A histidine in a loop of the target, a CheW-like domain-containing protein from Novibacillus thermophilus, lay against the first turns of a two-helix, 64-residue minibinder. From there the site ran across several strands to a proline-rich loop. All structures and outcomes described here were computed by a model, and none was tested experimentally.

Target sequence: MNCMRELTCAVFRLSEDDYALNIEHITEITKPGAFNVLPEMPPYMLGLFRFRHRVVPLIDLKARLGLAERARPSRETGERIIVVNDDGRWIGFKVDAVHDIADVPVTQAVELKKGFRDLNEVIDGVYTVDDRYVVLLKFQAVVDPDQSIDLSNWKEAVGV

Starting binder sequence: SEEEKEELVDEFMNAFHKIMSSAFREVSELTKGKSKKIKRAAQDLLFDIFQEKIPEMNEFLDEQ

The two are predicted to dock like this:
């Protein structure tokens, strides 16, 4: 029986809040370079970019999570692309900043208010790391194009 | 060579981008005047098709 008390994650920022992904899914974190913009794509799709001799779709993670109406191809100094590996399929997620690699105490989730338990379909939970809330994303939900995601109300779910 | 491989990847990426853009433009024209729900469904269907093809293109590029 595996009793994992902590999960090693990349912690990153979208707007003013912190999110995390299990580092086991991450191939590389890199600075945004040139990419081919696809302005008539679905709202969260930014375009395509070259990475290690492959063509990789670039997703605006803020828009993917329902935190913005559509992808924004803007460039800000702190932006990063988190390249993930979904069973051999590489996908790039643009985020506002990457903070650090941190251990998330996965046995100590913040309780979600009744009526918000549907968030558990797309997040593992909300945790406290260094006195800040961190939303741990379910990788399979984020990379599944058939999964609808809207995290805009997660703060209400934990009473903040 | 690495340079030749990078050029080939760029060429395929640009070609795929042009094909995707043309297809989405055609769908936009075909759905002109339709509800937002119909327009979104058509875009999602086309996007799903292209998402399936990116891994196939990368397998080909890996072999070069």
């Amino acid at each position: 029986m595996n009793c994992m008390r902590e999960l090693t994650c990349a912690v990153f920022r979208l707007s003013e809040d912190d999110y995390a992904l299990n580092i086991e899914h991450i191939t590389e974190i890199t600075k945004p370079g040139a990419f081919n913009v696809l302005p008539e794509m679905p709202p969260y799709m930014l375009g395509l970019f070259r990475f290690r001799h492959r063509v990789v779709p670039l997703i605006d993670l803020k828009a993917r999570l329902g935190l913005a109406e559509r992808a924004r191809p803007s460039r800000e100094t702190g932006e990063r692309i988190i390249v993930v590996n979904d069973d051999g399929r590489w996908i790039g997620f643009k985020v506002d900043a990457v903070h650090d690699i941190a251990d998330v105490p996965v046995t100590q989730a913040v309780e979600l208010k009744k009526g918000f338990r549907d968030l558990n379909e797309v997040i593992d939970g909300v945790y406290t790391v260094d006195d800040r809330y961190v939303v741990l994303l379910k990788f399979q939900a984020v990379v599944d194009p058939d999964q609808s995601i809207d995290l805009s109300n997660w703060k209400e779910a934990v009473g903040v | 060579s690495e340079e030749e491989k990078e050029e080939l990847v760029d060429e395929f990426m640009n070609a795929f981008h042009k094909i995707m853009s043309s297809a989405f433009r055609e769908v936009s024209e075909l759905t002109k005047g339709k509800s937002k729900k119909i327009k979104r469904a058509a875009q999602d269907l086309l996007f799903d098709i292209f998402q399936e093809k990116i891994p196939e293109m990368n397998e080909f590029l890996d072999e070069q």

The starting binder served as the first working design.

## Design 1

M13Y with H17I, both in helix 1, was predicted to be deleterious. M13 had packed on target L48, F49, R50 and V55, and H17 on target N36 and L38. The model could not place the variant with confidence, so contacts offered no explanation.

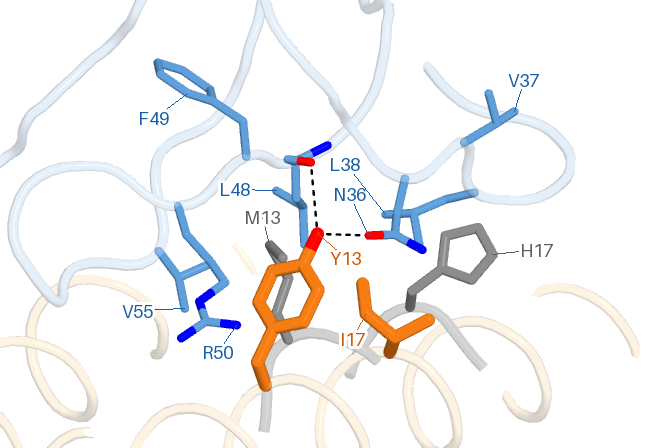
M13Y and H17I near target N36, L38 and L48, with old side chains in gray, new ones in orange and target residues in blue. The close-ups each come from a single predicted structure, whose polar contacts are dashed; the description keeps to bonds found in a majority of the models.

## Design 2

D44N with P55K, in helix 2, gave much higher predicted affinity and became the working design. D44 had lacked a steady contact, whereas N44 hydrogen-bonded to target Y44 and the P145 backbone. K55 retained the proline's packing on target R89, added G88 and hydrogen-bonded to the D87 backbone. Elsewhere, binder S28 gained a hydrogen bond to target E40. The new bonds plausibly helped, as might removing a proline from a helix, but neither substitution was tested alone.

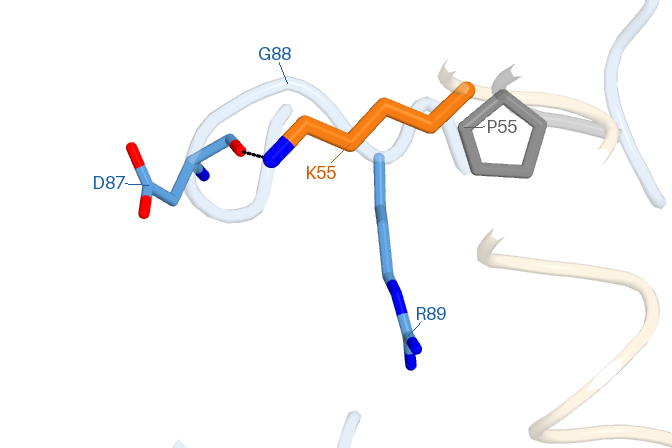
P55K beside target D87, G88 and R89.

## Design 3

The variant carrying Q43N and D62W was predicted to bind far more weakly. Q43 had rested on target P42, which the shorter asparagine only grazed. At the end of helix 2, W62 packed on target R54 but could not replace the aspartate's salt bridge. Binder S28, R40 and D48 also lost contacts.

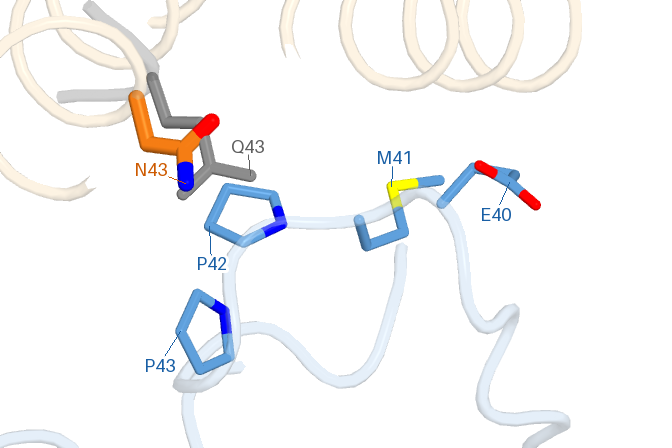
Q43N beside target P42 and P43.

## Design 4

E2R, E6D, N58S and L61Y together made binding much less likely, by the model. E2 had hydrogen-bonded to target H53, the loop histidine, with E6 packed against it and L61 at its fringe. N58 had contacted target R54 and the V55 backbone. No reliable pose emerged, leaving the cause unresolved.

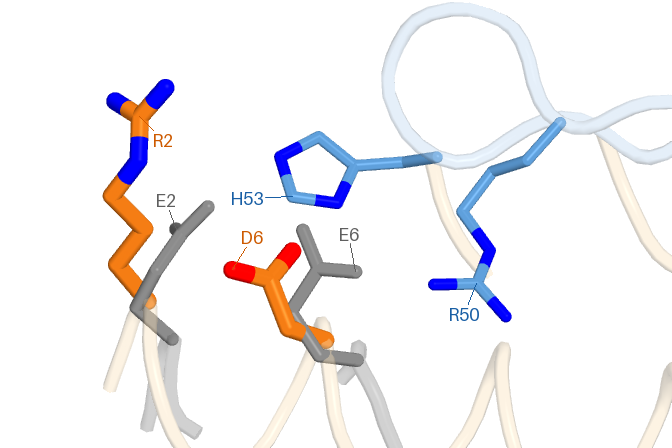
E6D and E2R near target R50 and H53.

## Design 5

Predicted affinity was far lower with M13F, F24V, Q43D and L61N. M13 had covered target L48, F49 and V55, while F24 and Q43 met the loop around target P42 and L61 brushed H53. The variant's placement was too uncertain to reveal new contacts.

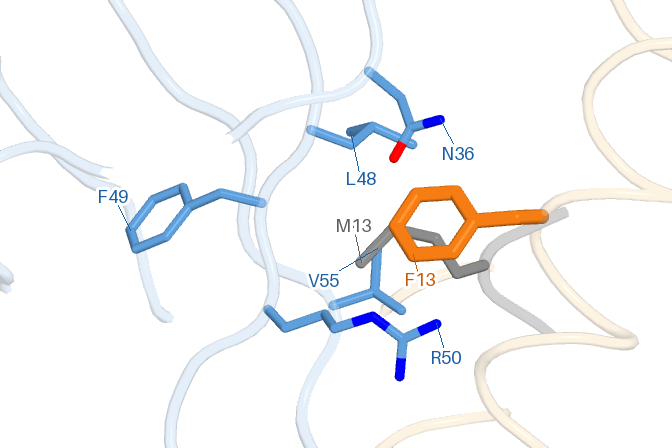
M13F near target L48, F49 and V55.

## Design 6

The combination of E6R, D10W, R40M and K55H was predicted to be strongly deleterious. R6 largely withdrew from target H53, W10 replaced the salt bridge to target R50 with packing, and M40 lost target P43. H55 hydrogen-bonded to the backbone of target G88 instead of D87. Removing two acidic side chains near target R50 may have contributed.

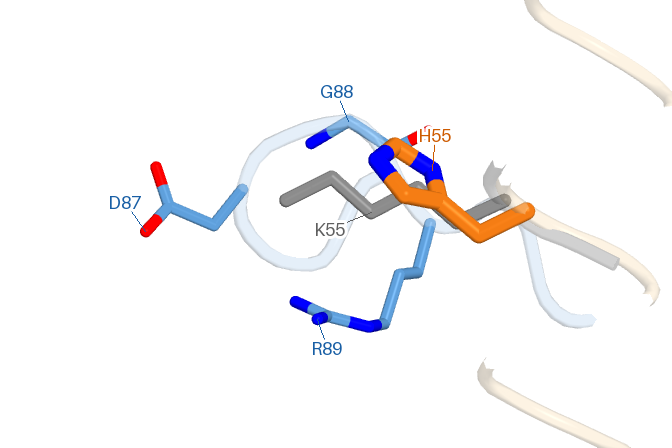
K55H beside target D87, G88 and R89.

## Design 7

With S21T and F47I, the binder was predicted to bind more weakly. S21 had only skimmed the target, and T21 gained packing on its P39. However, F47 had spanned target Y44, M45, P57 and I59, whereas I47 reached only P42 and Y44. The smaller, branched side chain probably filled this hydrophobic patch less well.

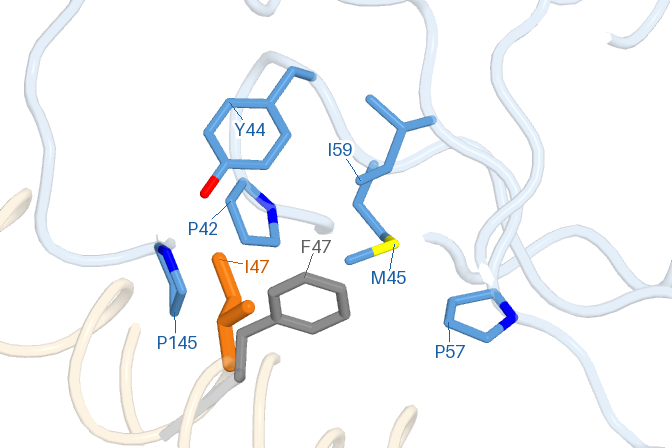
F47I among target Y44, M45, P57 and I59.

## Design 8

D10W, M20F, Q43W and K55D lowered predicted affinity sharply. W10 lost target R50, F20 lost L48, and W43 left P42 to graze P43, so larger side chains brought less contact. D55 formed a salt bridge with target R89 but gave up the lysine's bond to the D87 backbone.

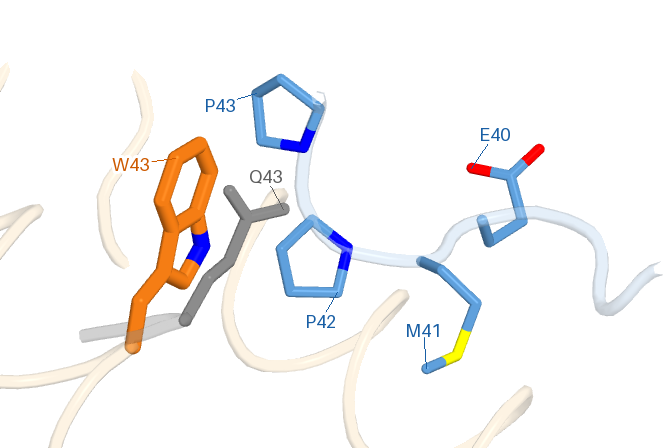
Q43W beside target P42 and P43.

## Design 9

E2Y with F24N was predicted to be neutral, and the working design was retained. Y2 packed on target H53 in place of a hydrogen bond. F24 had covered target E40, M41 and P42, while N24 kept only M41. Either these losses mattered little or the tyrosine offset them.

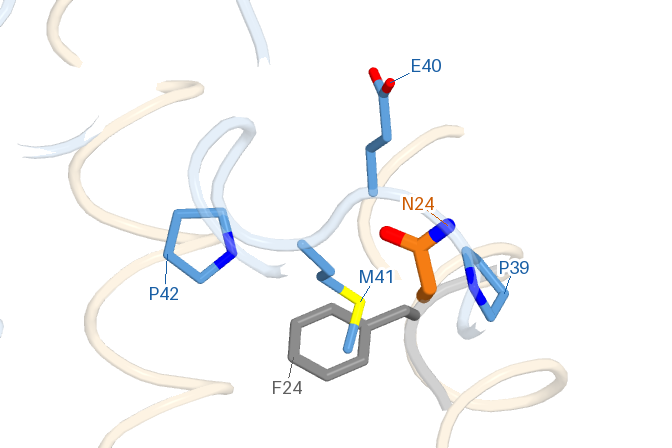
F24N beside target E40, M41 and P42.

## Design 10

The model rated the K5G and F24E variant much less likely to bind. G5 lost the lysine's packing on target H53, and glycine tends to destabilize helices. E24 kept target E40 and M41 but not P42, and the bond from binder S28 to target E40 disappeared. That bond was also lost in the neutral design 9, so the glycine or the new negative charge beside E40 seemed a likelier cause.

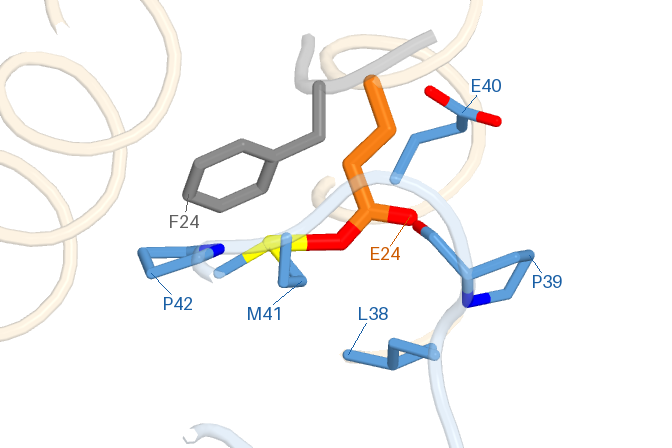
F24E beside target E40, M41 and P42.

## Design 11

M13Y with L45K was predicted to be beneficial, and both were carried into the working design. Y13 preserved the methionine's packing on target L48, F49 and V55, added R50 and hydrogen-bonded to the L48 backbone. Tyrosine appeared to suit a site offering both nonpolar surface and backbone polar groups. K45, replacing a leucine with no steady contact, only brushed target D146, although its charge may have helped. M13Y had fared differently in design 1, where the other substitutions differed.

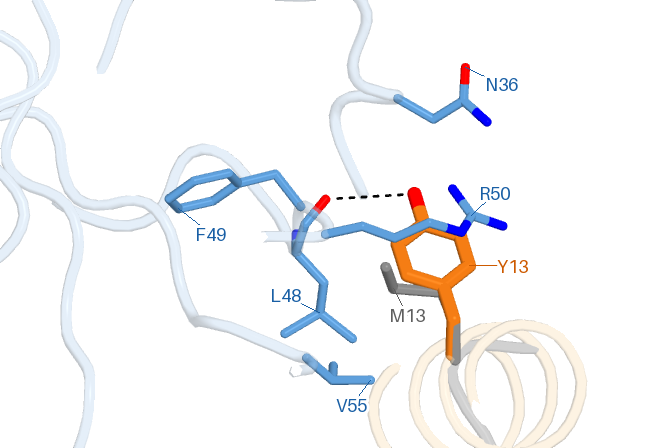
M13Y against target L48, F49, R50 and V55.

## Design 12

Predicted affinity fell with E6N and M57F. N6 exchanged packing on target H53 for a hydrogen bond, and F57 packed on target V55 as methionine had. Binder Y13 lost contact with target F49, but these small shifts did not clearly explain the result.

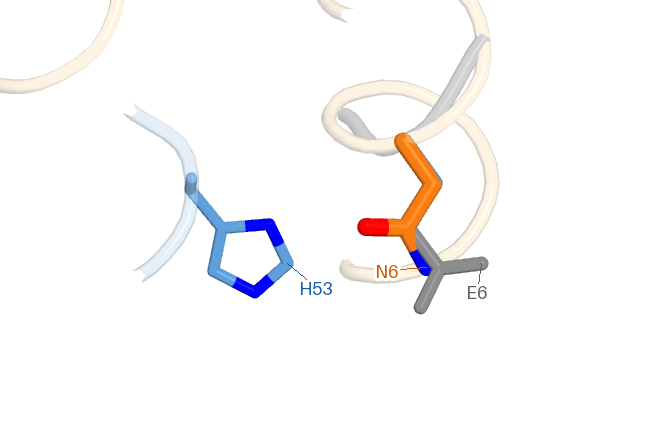
E6N beside target H53.

## Design 13

D10Y with Q43I was predicted to weaken binding. Y10 packed on target R50 instead of forming a salt bridge, a role that passed to binder E6, and I43 still met target P42. Binder Y13 lost its bond to the target L48 backbone, suggesting that a bulky neighbor had disturbed it.

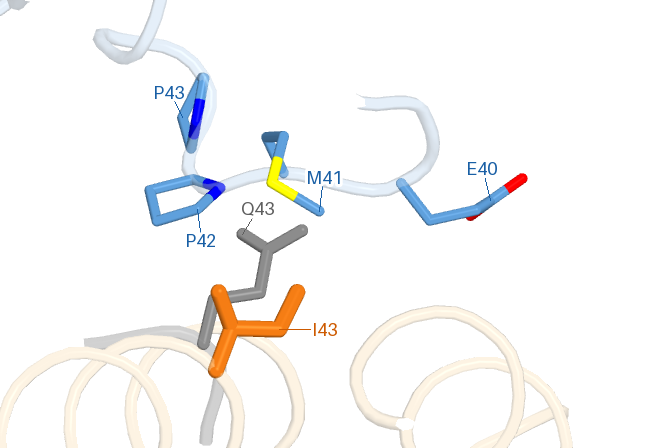
Q43I beside target P42.

## Design 14

R40F, D48S, M57E and D62E were jointly predicted to be deleterious. F40 kept target P43, and E62 kept the salt bridge to target R54. S48 still touched target P145 but lost the aspartate's salt bridge and backbone hydrogen bond with R89. The charged E57 no longer packed on the nonpolar target V55. Either loss could have been responsible.

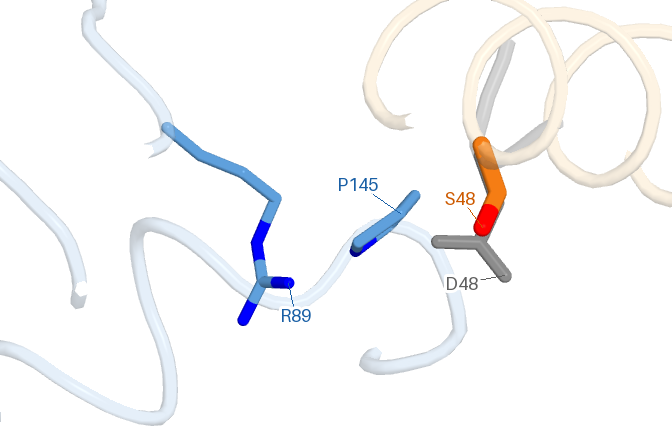
D48S near target R89 and P145.

## Design 15

The D48E and L61F variant was less likely to bind, by the model. E48 lost both bonds to target R89 while remaining near the like charge of D146, and binder Q51 also slipped off R89. F61, like the leucine, made only marginal contact. Side-chain length, and not just charge, therefore seemed to matter at position 48.

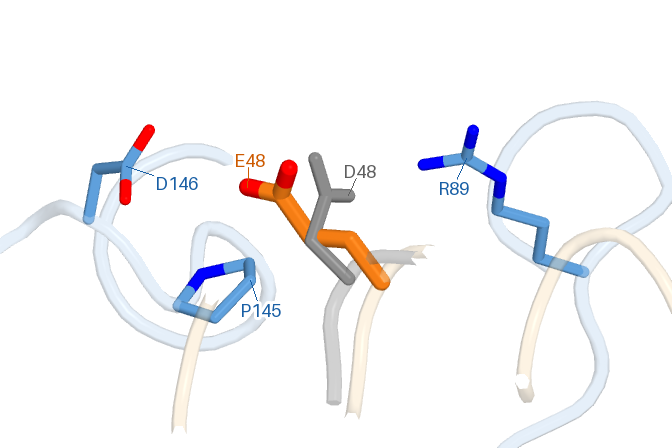
D48E near target R89, P145 and D146.

## Design 16

F24Y with D48Q gave lower predicted affinity. Y24 reproduced the phenylalanine's packing on target E40, M41 and P42. Q48 replaced the unfavorable charge pairing with target D146 by a hydrogen bond, yet it too lost R89. Together with designs 14 and 15, this suggested that holding R89 outweighed relieving the repulsion.

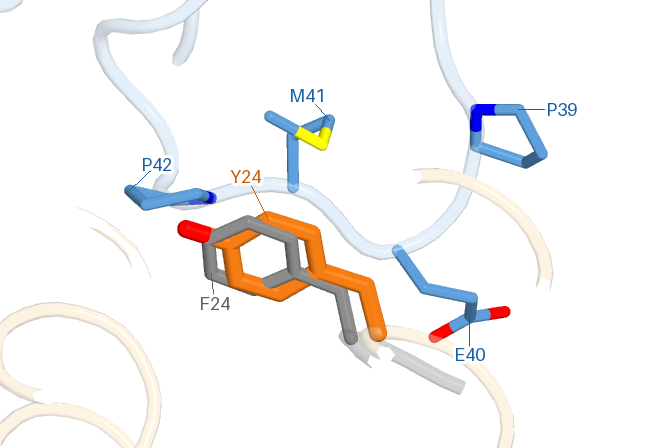
F24Y beside target E40, M41 and P42.

## Design 17

The variant with H17I, S22A, R25L and I54L was predicted to bind more tightly and became the working design. I17 packed on target N36 where histidine had met L38, and binder Y13 gained hydrogen bonds and packing with N36. L25 rested on target P39 rather than E40, and L54 added target V55 to its contact with P57. Position 22 remained out of steady contact, although alanine favors helices. Better nonpolar fit was plausible, but no single substitution could be credited. This design contained both substitutions from design 1, indicating that their effect depended on the surrounding sequence.

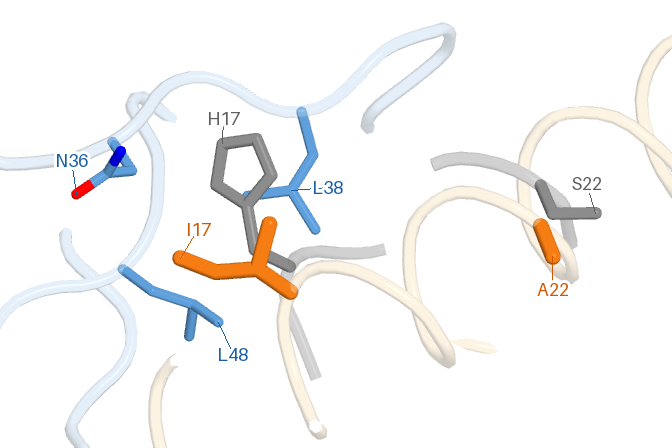
H17I and S22A, with target N36, L38 and L48.

## Design 18

A large drop in predicted affinity followed F24V, R40L, F47M and K55A. V24 lost target L38, P42 and M45, and M47 gained M41 but lost Y44, P57, I59 and P145. A55 kept only target R89, while L40 still packed on P43. Shrinking both aromatic side chains and removing the lysine's backbone bond probably loosened much of the interface.

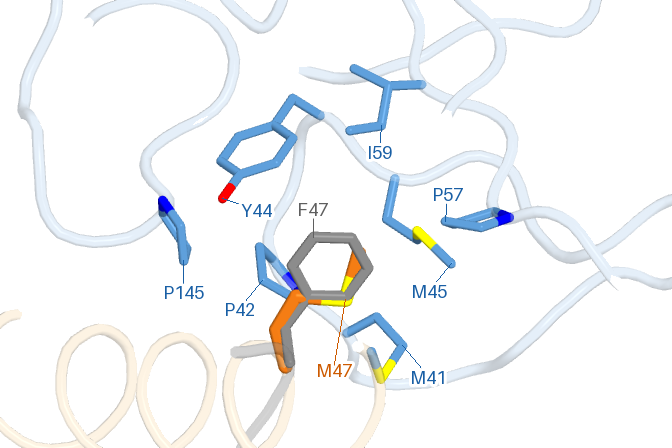
F47M among target M41, P42, Y44, M45, P57 and I59.

## Design 19

Y13W, S28R, Q51F and N58S were predicted to be highly deleterious in combination. Y13 had hydrogen-bonded to target N36 and L48, S28 to E40 and N58 to V55, while Q51 had packed on target R89 and I91. The model found no dependable arrangement, so the individual effects remained unknown.

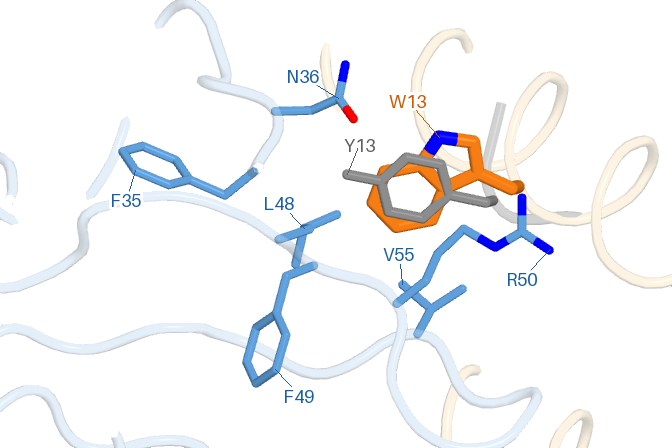
Y13W near target N36, L48, F49, R50 and V55.

## Final design and requirements of the site

Design 17 was the best overall, with a confidently modelled interface and far higher predicted affinity than the starting binder. It carried M13Y, H17I, S22A, R25L, D44N, L45K, I54L and P55K.

Final binder sequence: SEEEKEELVDEFYNAFIKIMSAAFLEVSELTKGKSKKIKRAAQNKLFDIFQEKLKEMNEFLDEQ

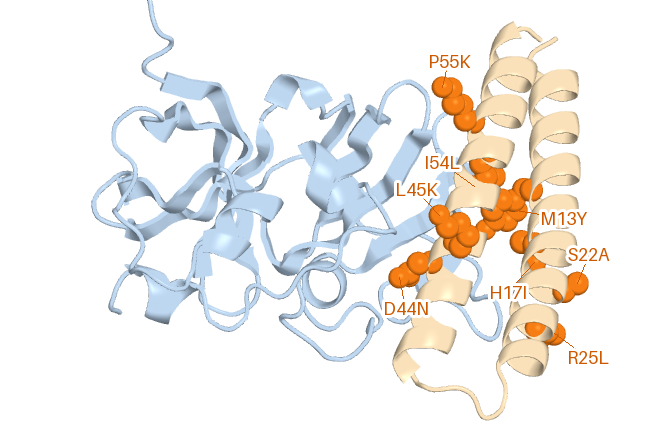
The final complex, with the target in pale blue, the binder in pale orange and side chains that differ from the start as orange spheres.

The predictions favored a nonpolar center edged with polar contacts, although substitutions always came in groups and individual roles were inferred. On helix 1, they favored tyrosine at 13, packing on the target's strands and bonding to N36 and L48, with aliphatic residues at 17 and 25 and an acid at 10 facing target R50. Phenylalanine at 24 covered the proline-rich loop, though asparagine was tolerated there alongside E2Y.

On helix 2, the predictions favored phenylalanine at 47 over target Y44, M45, P57 and I59, and nonpolar residues at 54 and 57 against target V55. The preferred polar residues were glutamine at 43 on target P42, asparagine at 44 for Y44 and P145, aspartate at 48 for R89, and lysine at 55 for the D87 backbone. Positive charge at 45 faced target D146, and an acid at 62 faced R54. The results argued against aromatic residues at 10, smaller side chains at 47, replacing D48 or K55, and combining glycine at 5 with an acid at 24 beside target E40.